# Side-chain requirements for a minibinder against a Paenibacillus VOC domain-containing protein

The target is a VOC domain-containing protein from Paenibacillus.

Target sequence: MTNQILIQGIGQVSVPVRNLEASLGFYRDVLGLPVLMAQHNMAILDCGGIHLLLSLPENEEHEGAGSTLYFNVSDIQASFEGLRSQDVSVVGAPHKVGDLGSVEVWLAFFKDPDGNLQALRGEVVKG

Starting minibinder: GLSEEELREAIENMLEMLQDYERIFGEADDEMQIVMLFTMDMIFLLMLELRNQVEVPEDLDELFDEAREFMEEARRERRRRQ

Predicted structure:
Amino acid sequence: MTNQILIQGIGQVSVPVRNLEASLGFYRDVLGLPVLMAQHNMAILDCGGIHLLLSLPENEEHEGAGSTLYFNVSDIQASFEGLRSQDVSVVGAPHKVGDLGSVEVWLAFFKDPDGNLQALRGEVVKG
Amino acid sequence: GLSEEELREAIENMLEMLQDYERIFGEADDEMQIVMLFTMDMIFLLMLELRNQVEVPEDLDELFDEAREFMEEARRERRRRQ
């Protein structure tokens, strides 16, 4: 048997930020994620057991856009209204992307203070 | 789990959603086009997942290919504008 890479899951995801204070405030206060650690150049928040790392880029190579993160929520319509009521920059409205049996999958896109495109993801029970 | 009929209906509904996005894509501004492409990717991936659970008629395979080609061409066109 050859050695295999046995991935057990994603432990941490990086979100590039240029204004750490503003982005930390957003993820902590608007999205409600607990802060695990904060320093002058980085912060780590807990997101459902996965660490969310907010960090300043180390060089120009790391200044590019990060990946879009799809944050699970239990009630996407209510969560979207929460974003709107706090003047979060949204792109469009909540919309259905498909069915997974007894549930519909919905997305709603928004931008954080650094302009990173992020999304809410919700499963809505049909019927 | 869904019945085979329900799976086919879900796939057909998602194809219709993709066709609707294709029809209005060129009218959307740059930021909305980005969101539309991400959304279309998610729809397409869900369809592929469901397709693995049911036998899909050959005519639906052609629609899968057409949807994929649209998304690829749309990305190439956006890249030329950037």
């Amino acid at each position: 048997m050859t050695n295999q890479i046995l991935i057990q899951g994603i432990g941490q995801v990086s979100v590039p930020v240029r204004n750490l204070e503003a982005s930390l405030g957003f993820y902590r206060d608007v999205l409600g994620l607990p802060v695990l650690m904060a320093q002058h150049n980085m912060a780590i928040l807990d997101c459902g057991g996965i660490h969310l790392l907010l960090s300043l880029p180390e060089n120009e190579e790391h200044e590019g856009a990060g990946s879009t993160l799809y944050f699970n929520v239990s009630d996407i319509q209510a969560s979207f209204e929460g974003l709107r009521s706090q003047d979060v920059s949204v792109v469009g409205a909540p919309h259905k992307v498909g069915d997974l049996g007894s549930v519909e999958v919905w997305l709603a896109f928004f931008k954080d203070p650094d302009g990173n495109l992020q999304a809410l993801r919700g499963e809505v029970v049909k019927g | 789990g869904l019945s085979e009929e329900e799976l086919r209906e879900a796939i057909e509904n998602m194809l219709e959603m993709l066709q609707d996005y294709e029809r209005i894509f060129g009218e959307a501004d740059d930021e909305m086009q980005i969101v539309m492409l991400f959304t279309m990717d998610m729809i397409f991936l869900l369809m592929l997942e469901l397709r693995n659970q049911v036998e899909v008629p050959e005519d639906l395979d052609e629609l899968f290919d057409e949807a994929r080609e649209f998304m690829e061409e749309a990305r190439r066109e956006r890249r030329r504008r950037q």

All structures and binding effects described here come from computational prediction rather than laboratory measurement.

## The second helix and the target's strands

The first trial combines M32A and V35I, and predicted binding is reduced. In the starting design, which remains the reference, binder Met32 rests on target Val91, and binder Val35 lies against target Val91, Phe109 and Leu117. Alanine shortens one side chain while isoleucine enlarges the other, but the variant cannot be placed reliably, and the two effects cannot be separated.

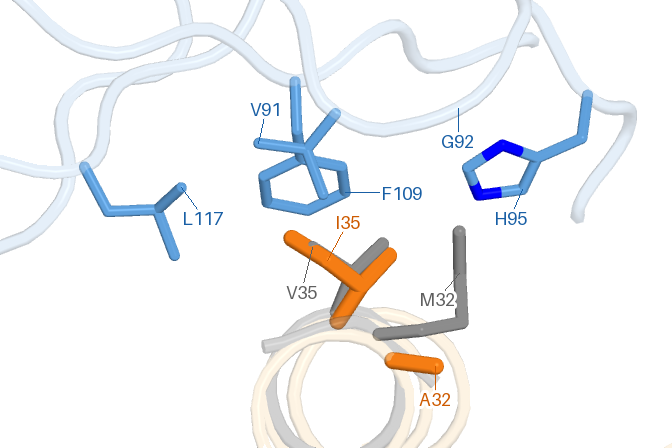
V35I and M32A near target Val91, Phe109 and Leu117, with old side chains gray, new ones orange and target residues blue. Dashes in these pictures mark polar contacts in a single prediction; only those that persist from model to model count as bonds in the text.

The binder carrying Q53K is predicted to outperform the reference, and replaces it. Neither glutamine nor lysine at this second-helix position keeps steady contact with the target, so the contacts do not explain the gain.

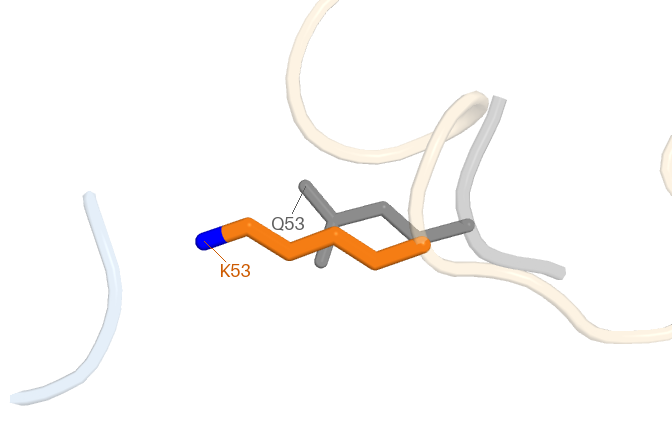
Q53K, with no target residue close enough to be drawn.

With T39S, the binder is expected to attach more firmly, and the mutation is kept. Binder Thr39 both presses against target His95 and hydrogen-bonds to it; serine retains only the hydrogen bond, while binder Phe38 gains contact with target Thr68. The hydroxyl appears to be the useful part, and losing the methyl group may let the helix settle better.

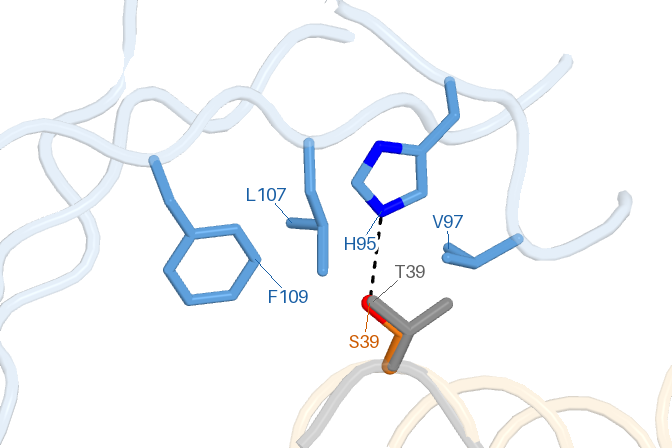
T39S with target His95, Val97, Leu107 and Phe109.

Judged against the reference, the E31H and F38W variant has a far looser predicted hold. Binder Glu31 lies against target Val91 and forms a salt bridge with target Lys111, which histidine cannot reproduce. Tryptophan may also crowd the site where binder Phe38 meets target Thr68, Phe109 and Leu117. No dependable pose emerges to distinguish these explanations.

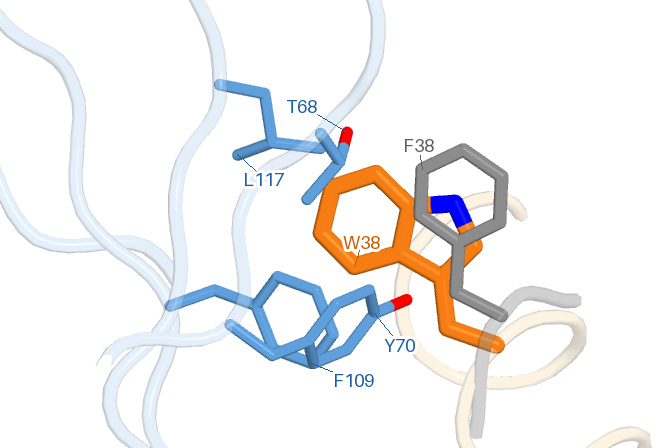
F38W, laid onto the earlier design's pose, with target Thr68, Tyr70, Phe109 and Leu117.

Predicted binding after E31N and I34W is greatly reduced. Asparagine removes the charge facing target Lys111, and tryptophan adds a large ring where binder Ile34 only grazes target Leu117. Again the binder's position is uncertain, and either mutation could be responsible.

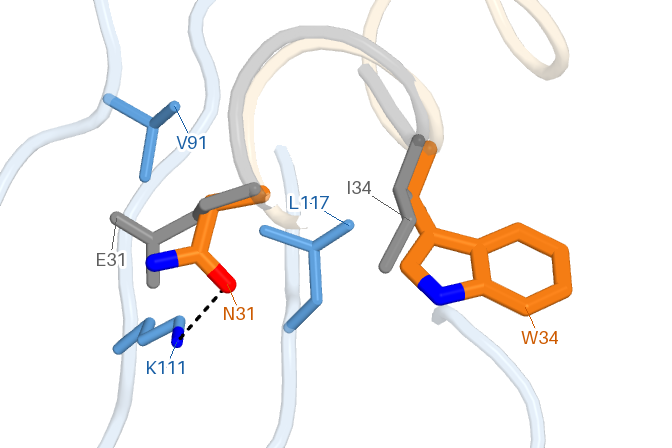
E31N and I34W with target Val91, Lys111 and Leu117.

## Along the interface, from Leu100 to Val91

Following L2S and L46Y, modelled binding is weakened. Ser2, in the binder's opening loop, keeps leucine's contact with target Gly101 and adds a hydrogen bond to the backbone of target Ser102. Tyr46 meets the same target residues as leucine: Val97, Gly98, Leu100 and Val105. The first helix gains contacts with target Lys96 and Asp99, but binder Met17, Val35 and Phe38 lose target Val97, Leu117 and Thr68, respectively. The interface seems to shift, and the new hydrogen bonds evidently do not compensate.

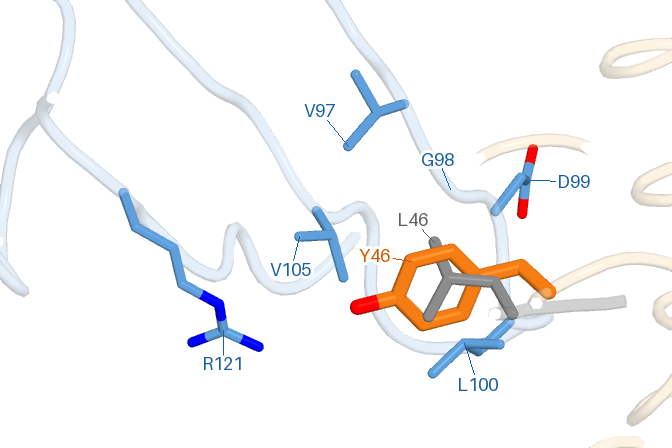
L46Y with target Val97, Gly98, Leu100 and Val105.

The M32S variant underperforms the reference in predicted binding. Binder Met32 covers target Val91, whereas the short, polar serine makes no lasting contact. Because the mutation is made alone, it suggests that this small hydrophobic contact is worth keeping.

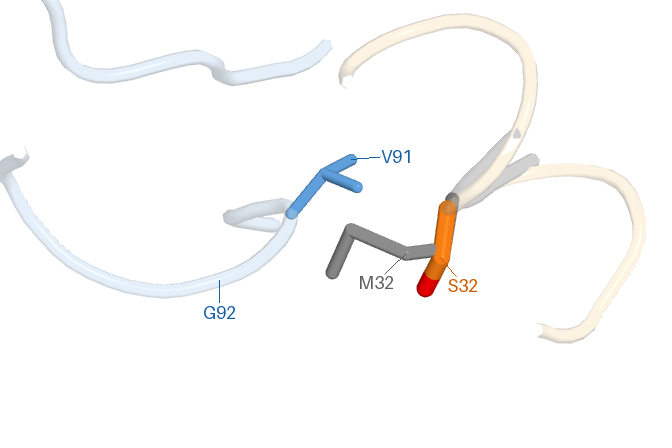
M32S with target Val91 and Gly92.

Carrying E31A and I43Y, the binder is expected to attach much less firmly. Alanine gives up the salt bridge to target Lys111, and tyrosine brings a bulky ring to where binder Ile43 sits against target Val97. Lost charge and crowding are both plausible causes, with no reliable pose to decide between them.

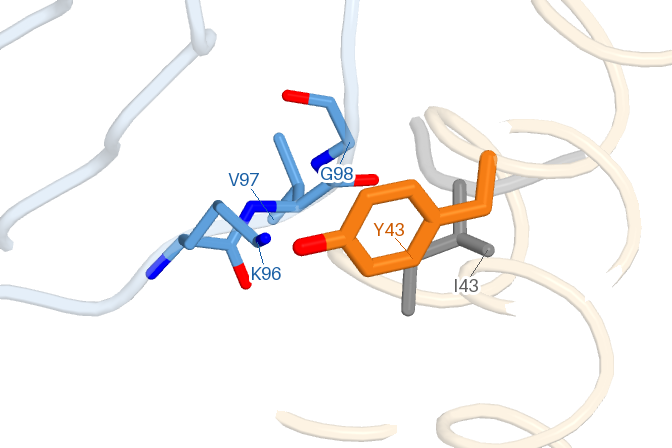
I43Y, laid onto the earlier design's pose, with target Lys96, Val97 and Gly98.

Relative to the reference, the E31G and E49N variant's computed hold is much looser, and its placement is unresolved. Glycine removes the side chain that pairs with target Lys111 and tends to destabilize helices. Binder Glu49 only brushes target Leu100, making position 31 the likelier cause, though it is not isolated.

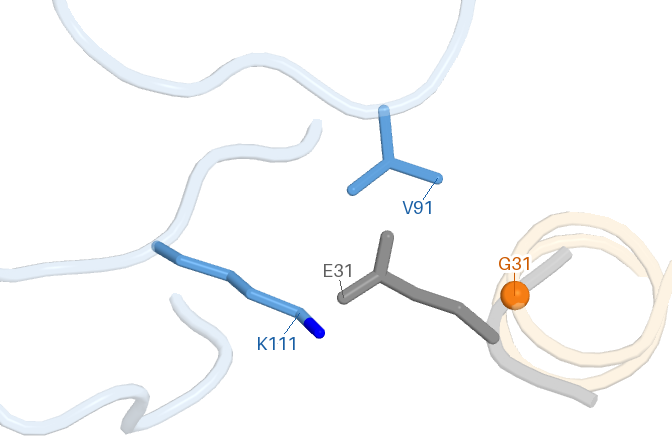
E31G with target Val91 and Lys111.

After E49R and L50N, predicted binding is lower. Binder Arg49 lies more fully against target Leu100 than glutamate does, while position 50 stays at the fringe of target Asp99. However, binder Met42 loses target Leu107 and binder Leu46 loses target Leu100. The pair appears to trade central hydrophobic contacts for a peripheral one.

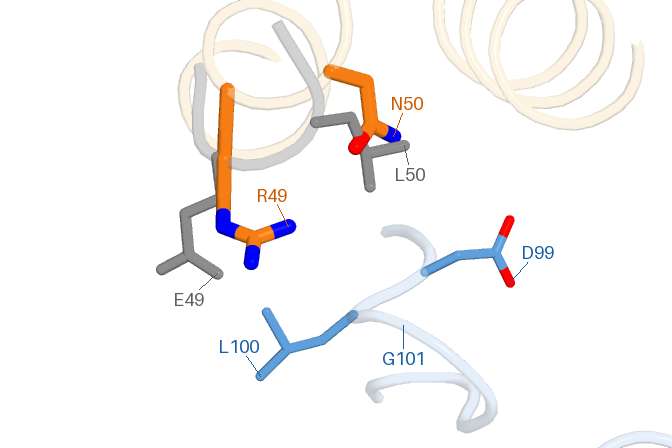
E49R and L50N with target Asp99, Leu100 and Gly101.

Following E31Q and L50F, predicted binding falls sharply, and no credible pose is found. Phenylalanine enlarges a binder residue that scarcely reaches target Asp99. Glutamine preserves glutamate's length but not the charge that pairs with target Lys111. The recurring large loss when binder Glu31 is replaced points to that salt bridge, although a second mutation always accompanies the replacement.

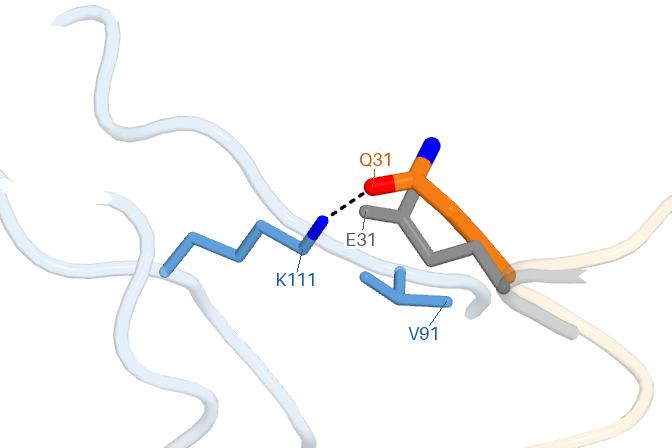
E31Q with target Val91 and Lys111.

The binder with V35M is predicted to bind less well than the reference. Methionine keeps valine's contacts with target Val91 and Phe109 but exchanges target Leu117 for His95. Compact valine probably fits between the three hydrophobic residues better than a larger side chain, a reading consistent with the earlier pair containing V35I.

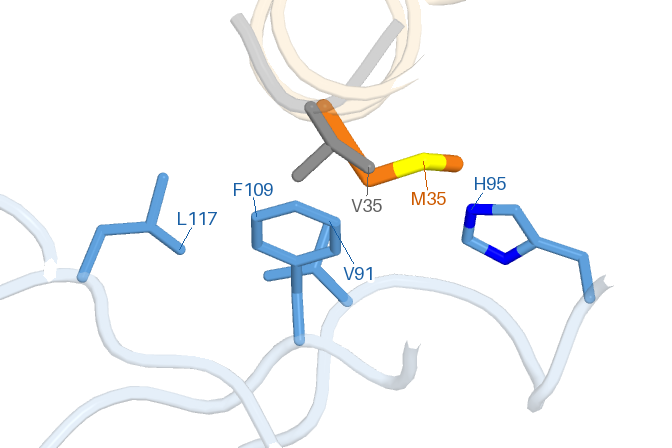
V35M with target Val91, His95, Phe109 and Leu117.

Bearing M32L, the binder is expected to attach far less firmly. Unlike methionine, leucine only skims target Val91, along with Gly92. Binder Met17 gains target Lys96, but binder Phe38 loses target Thr68 and binder Leu46 loses target Val97. Hydrophobicity alone thus seems insufficient: methionine's long, unbranched chain may offer a reach that leucine, serine and alanine lack.

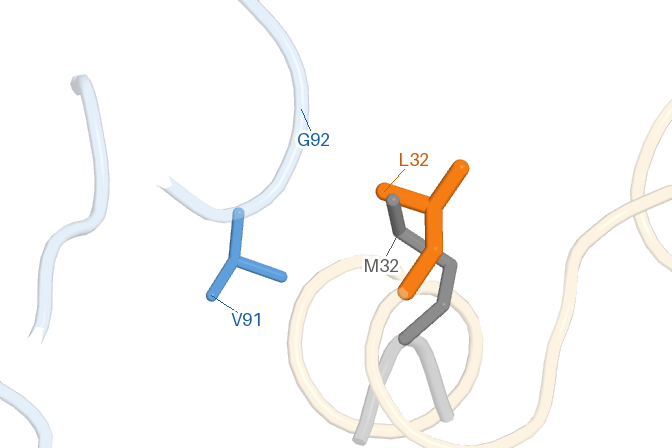
M32L with target Val91 and Gly92.

## Phe109 and the stretch from His95 to Leu100

Compared with the reference, the F38L and L45M variant has a firmer predicted hold, and both mutations are carried forward. Binder Leu38 keeps phenylalanine's contacts with target Thr68 and Phe109 but gives up Leu117. Position 45 has no steady target contact as either residue. An aromatic ring at 38 is apparently unnecessary, but the contacts do not show where the gain arises.

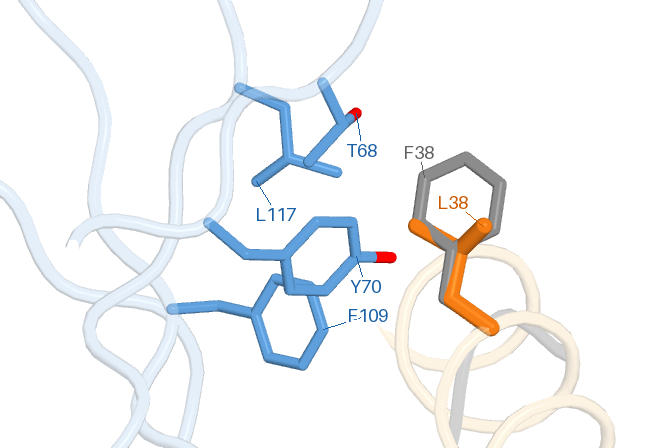
F38L with target Thr68, Tyr70, Phe109 and Leu117.

Predicted binding after Y21F and I43T is improved, and this design becomes the reference. Position 21, on the binder's first helix, touches target His95 only lightly with either ring. Binder Thr43 replaces isoleucine's nonpolar contact with a hydrogen bond to the backbone of target Val97, and binder Met17 gains target Lys96 and Gly98. Exposed strand backbone can be a good partner for a small hydroxyl side chain, though neither mutation is tested alone.

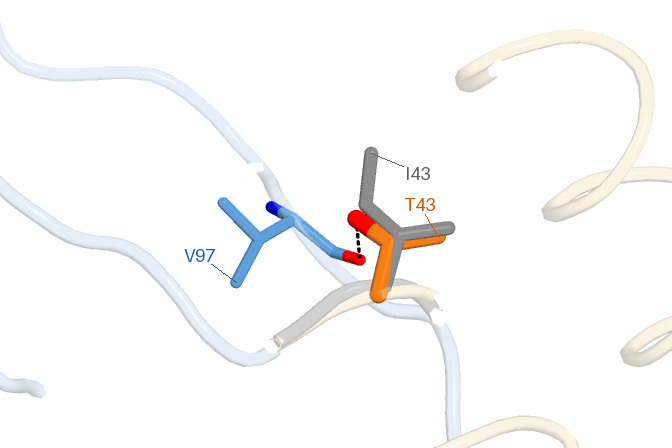
I43T with target Val97.

Following M14N and I34E, predicted binding is enhanced, and both are retained. Binder Asn14 keeps methionine's contact with target Gly98, extends to Asp99 and hydrogen-bonds to that residue's backbone. Binder Ala10 and Asn13 also engage target Asp99, the latter through a hydrogen bond. On the second helix, Glu34 rests against target Leu117, which isoleucine hardly reaches. Either the polar network or this closer contact could supply the gain.

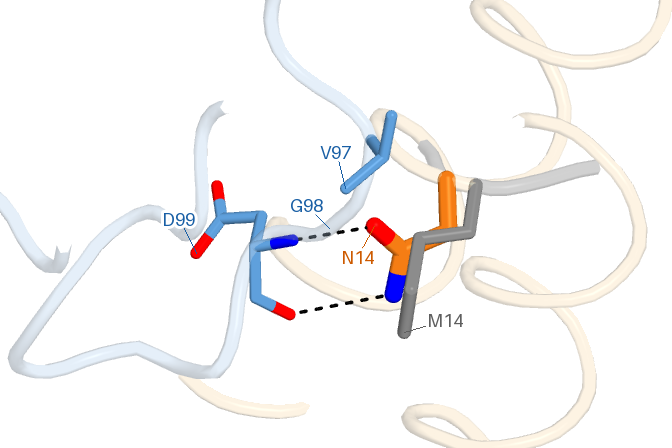
M14N with target Val97, Gly98 and Asp99.

The variant carrying L46I and E49K falls short of the reference in modelled binding. Binder Ile46 keeps target Leu100 and Val105 but exchanges Val97 for Gly98. In this reference, binder Glu49 and Leu50 both lie against target Leu100, and the variant loses both contacts. Binder Thr43 engages target Val97 more closely, while binder Asn14 loses target Gly98. Poorer coverage of Leu100 may underlie the decline.

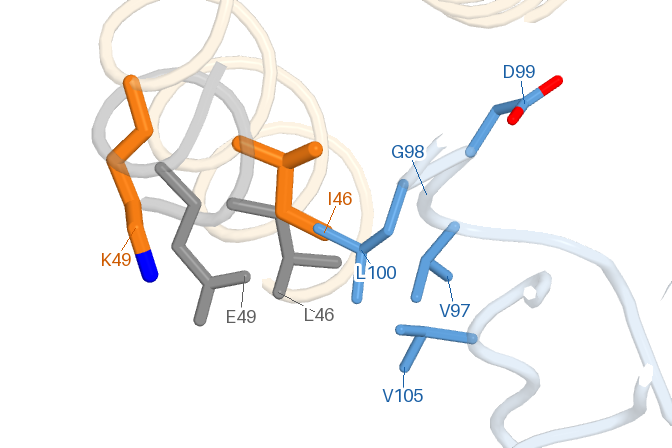
L46I and E49K with target Val97, Gly98, Leu100 and Val105.

With M17Y, the binder is expected to attach about as firmly as the reference, which stays unchanged. Tyrosine lies along target Lys96, Val97 and Gly98 just as methionine does, suggesting that this first-helix position has room for a ring but gains little from one.

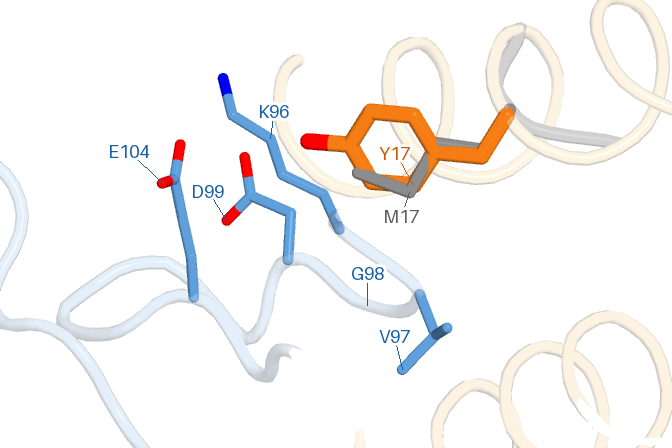
M17Y with target Lys96, Val97 and Gly98.

## What the target asks of a binder

The best design carries M14N, Y21F, I34E, F38L, T39S, I43T, L45M and Q53K. It is predicted to bind far better than the starting design, and its interface is modelled with confidence.

Final sequence: GLSEEELREAIENNLEMLQDFERIFGEADDEMQEVMLLSMDMTFMLMLELRNKVEVPEDLDELFDEAREFMEEARRERRRRQ

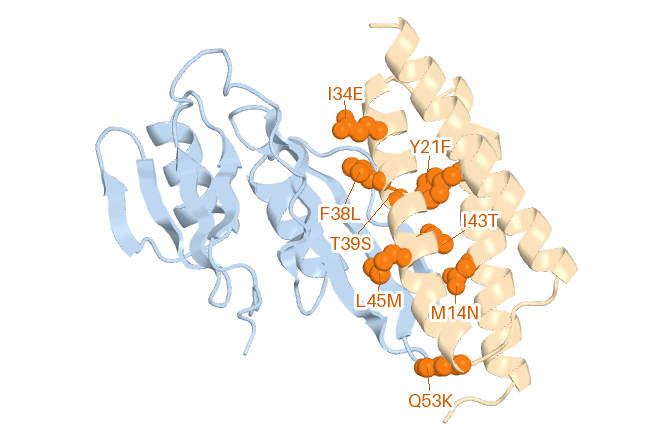
The final complex, with the target pale blue, the binder pale orange and side chains that differ from the start as orange spheres.

The predictions favor a hydrophobic face on the binder's second helix with closely matched side chains. Long, flexible Met32 covers target Val91 and Gly92; compact Val35 fits among target Val91, Phe109 and Leu117; and Leu38 meets target Phe109. Further along, Met42, which no trial varies, contacts target Tyr70, Val97 and Leu107, and Leu46 contacts target Val97, Leu100 and Val105.

They also favor specific polar partners: an acidic residue at binder position 31 for target Lys111, serine at 39 for target His95, threonine at 43 for the backbone of target Val97, and asparagines at 13 and 14 for target Asp99. Of these, only Ser39 is supported by a single mutation. Binder position 17 accepts methionine or tyrosine.

On the same computed evidence, a design should avoid removing the charge at 31, shortening or branching Met32, and enlarging Val35. Large aromatic replacements at 34, 38, 43, 46 and 50, and changes to Glu49, also warrant caution, though each appears only alongside another mutation.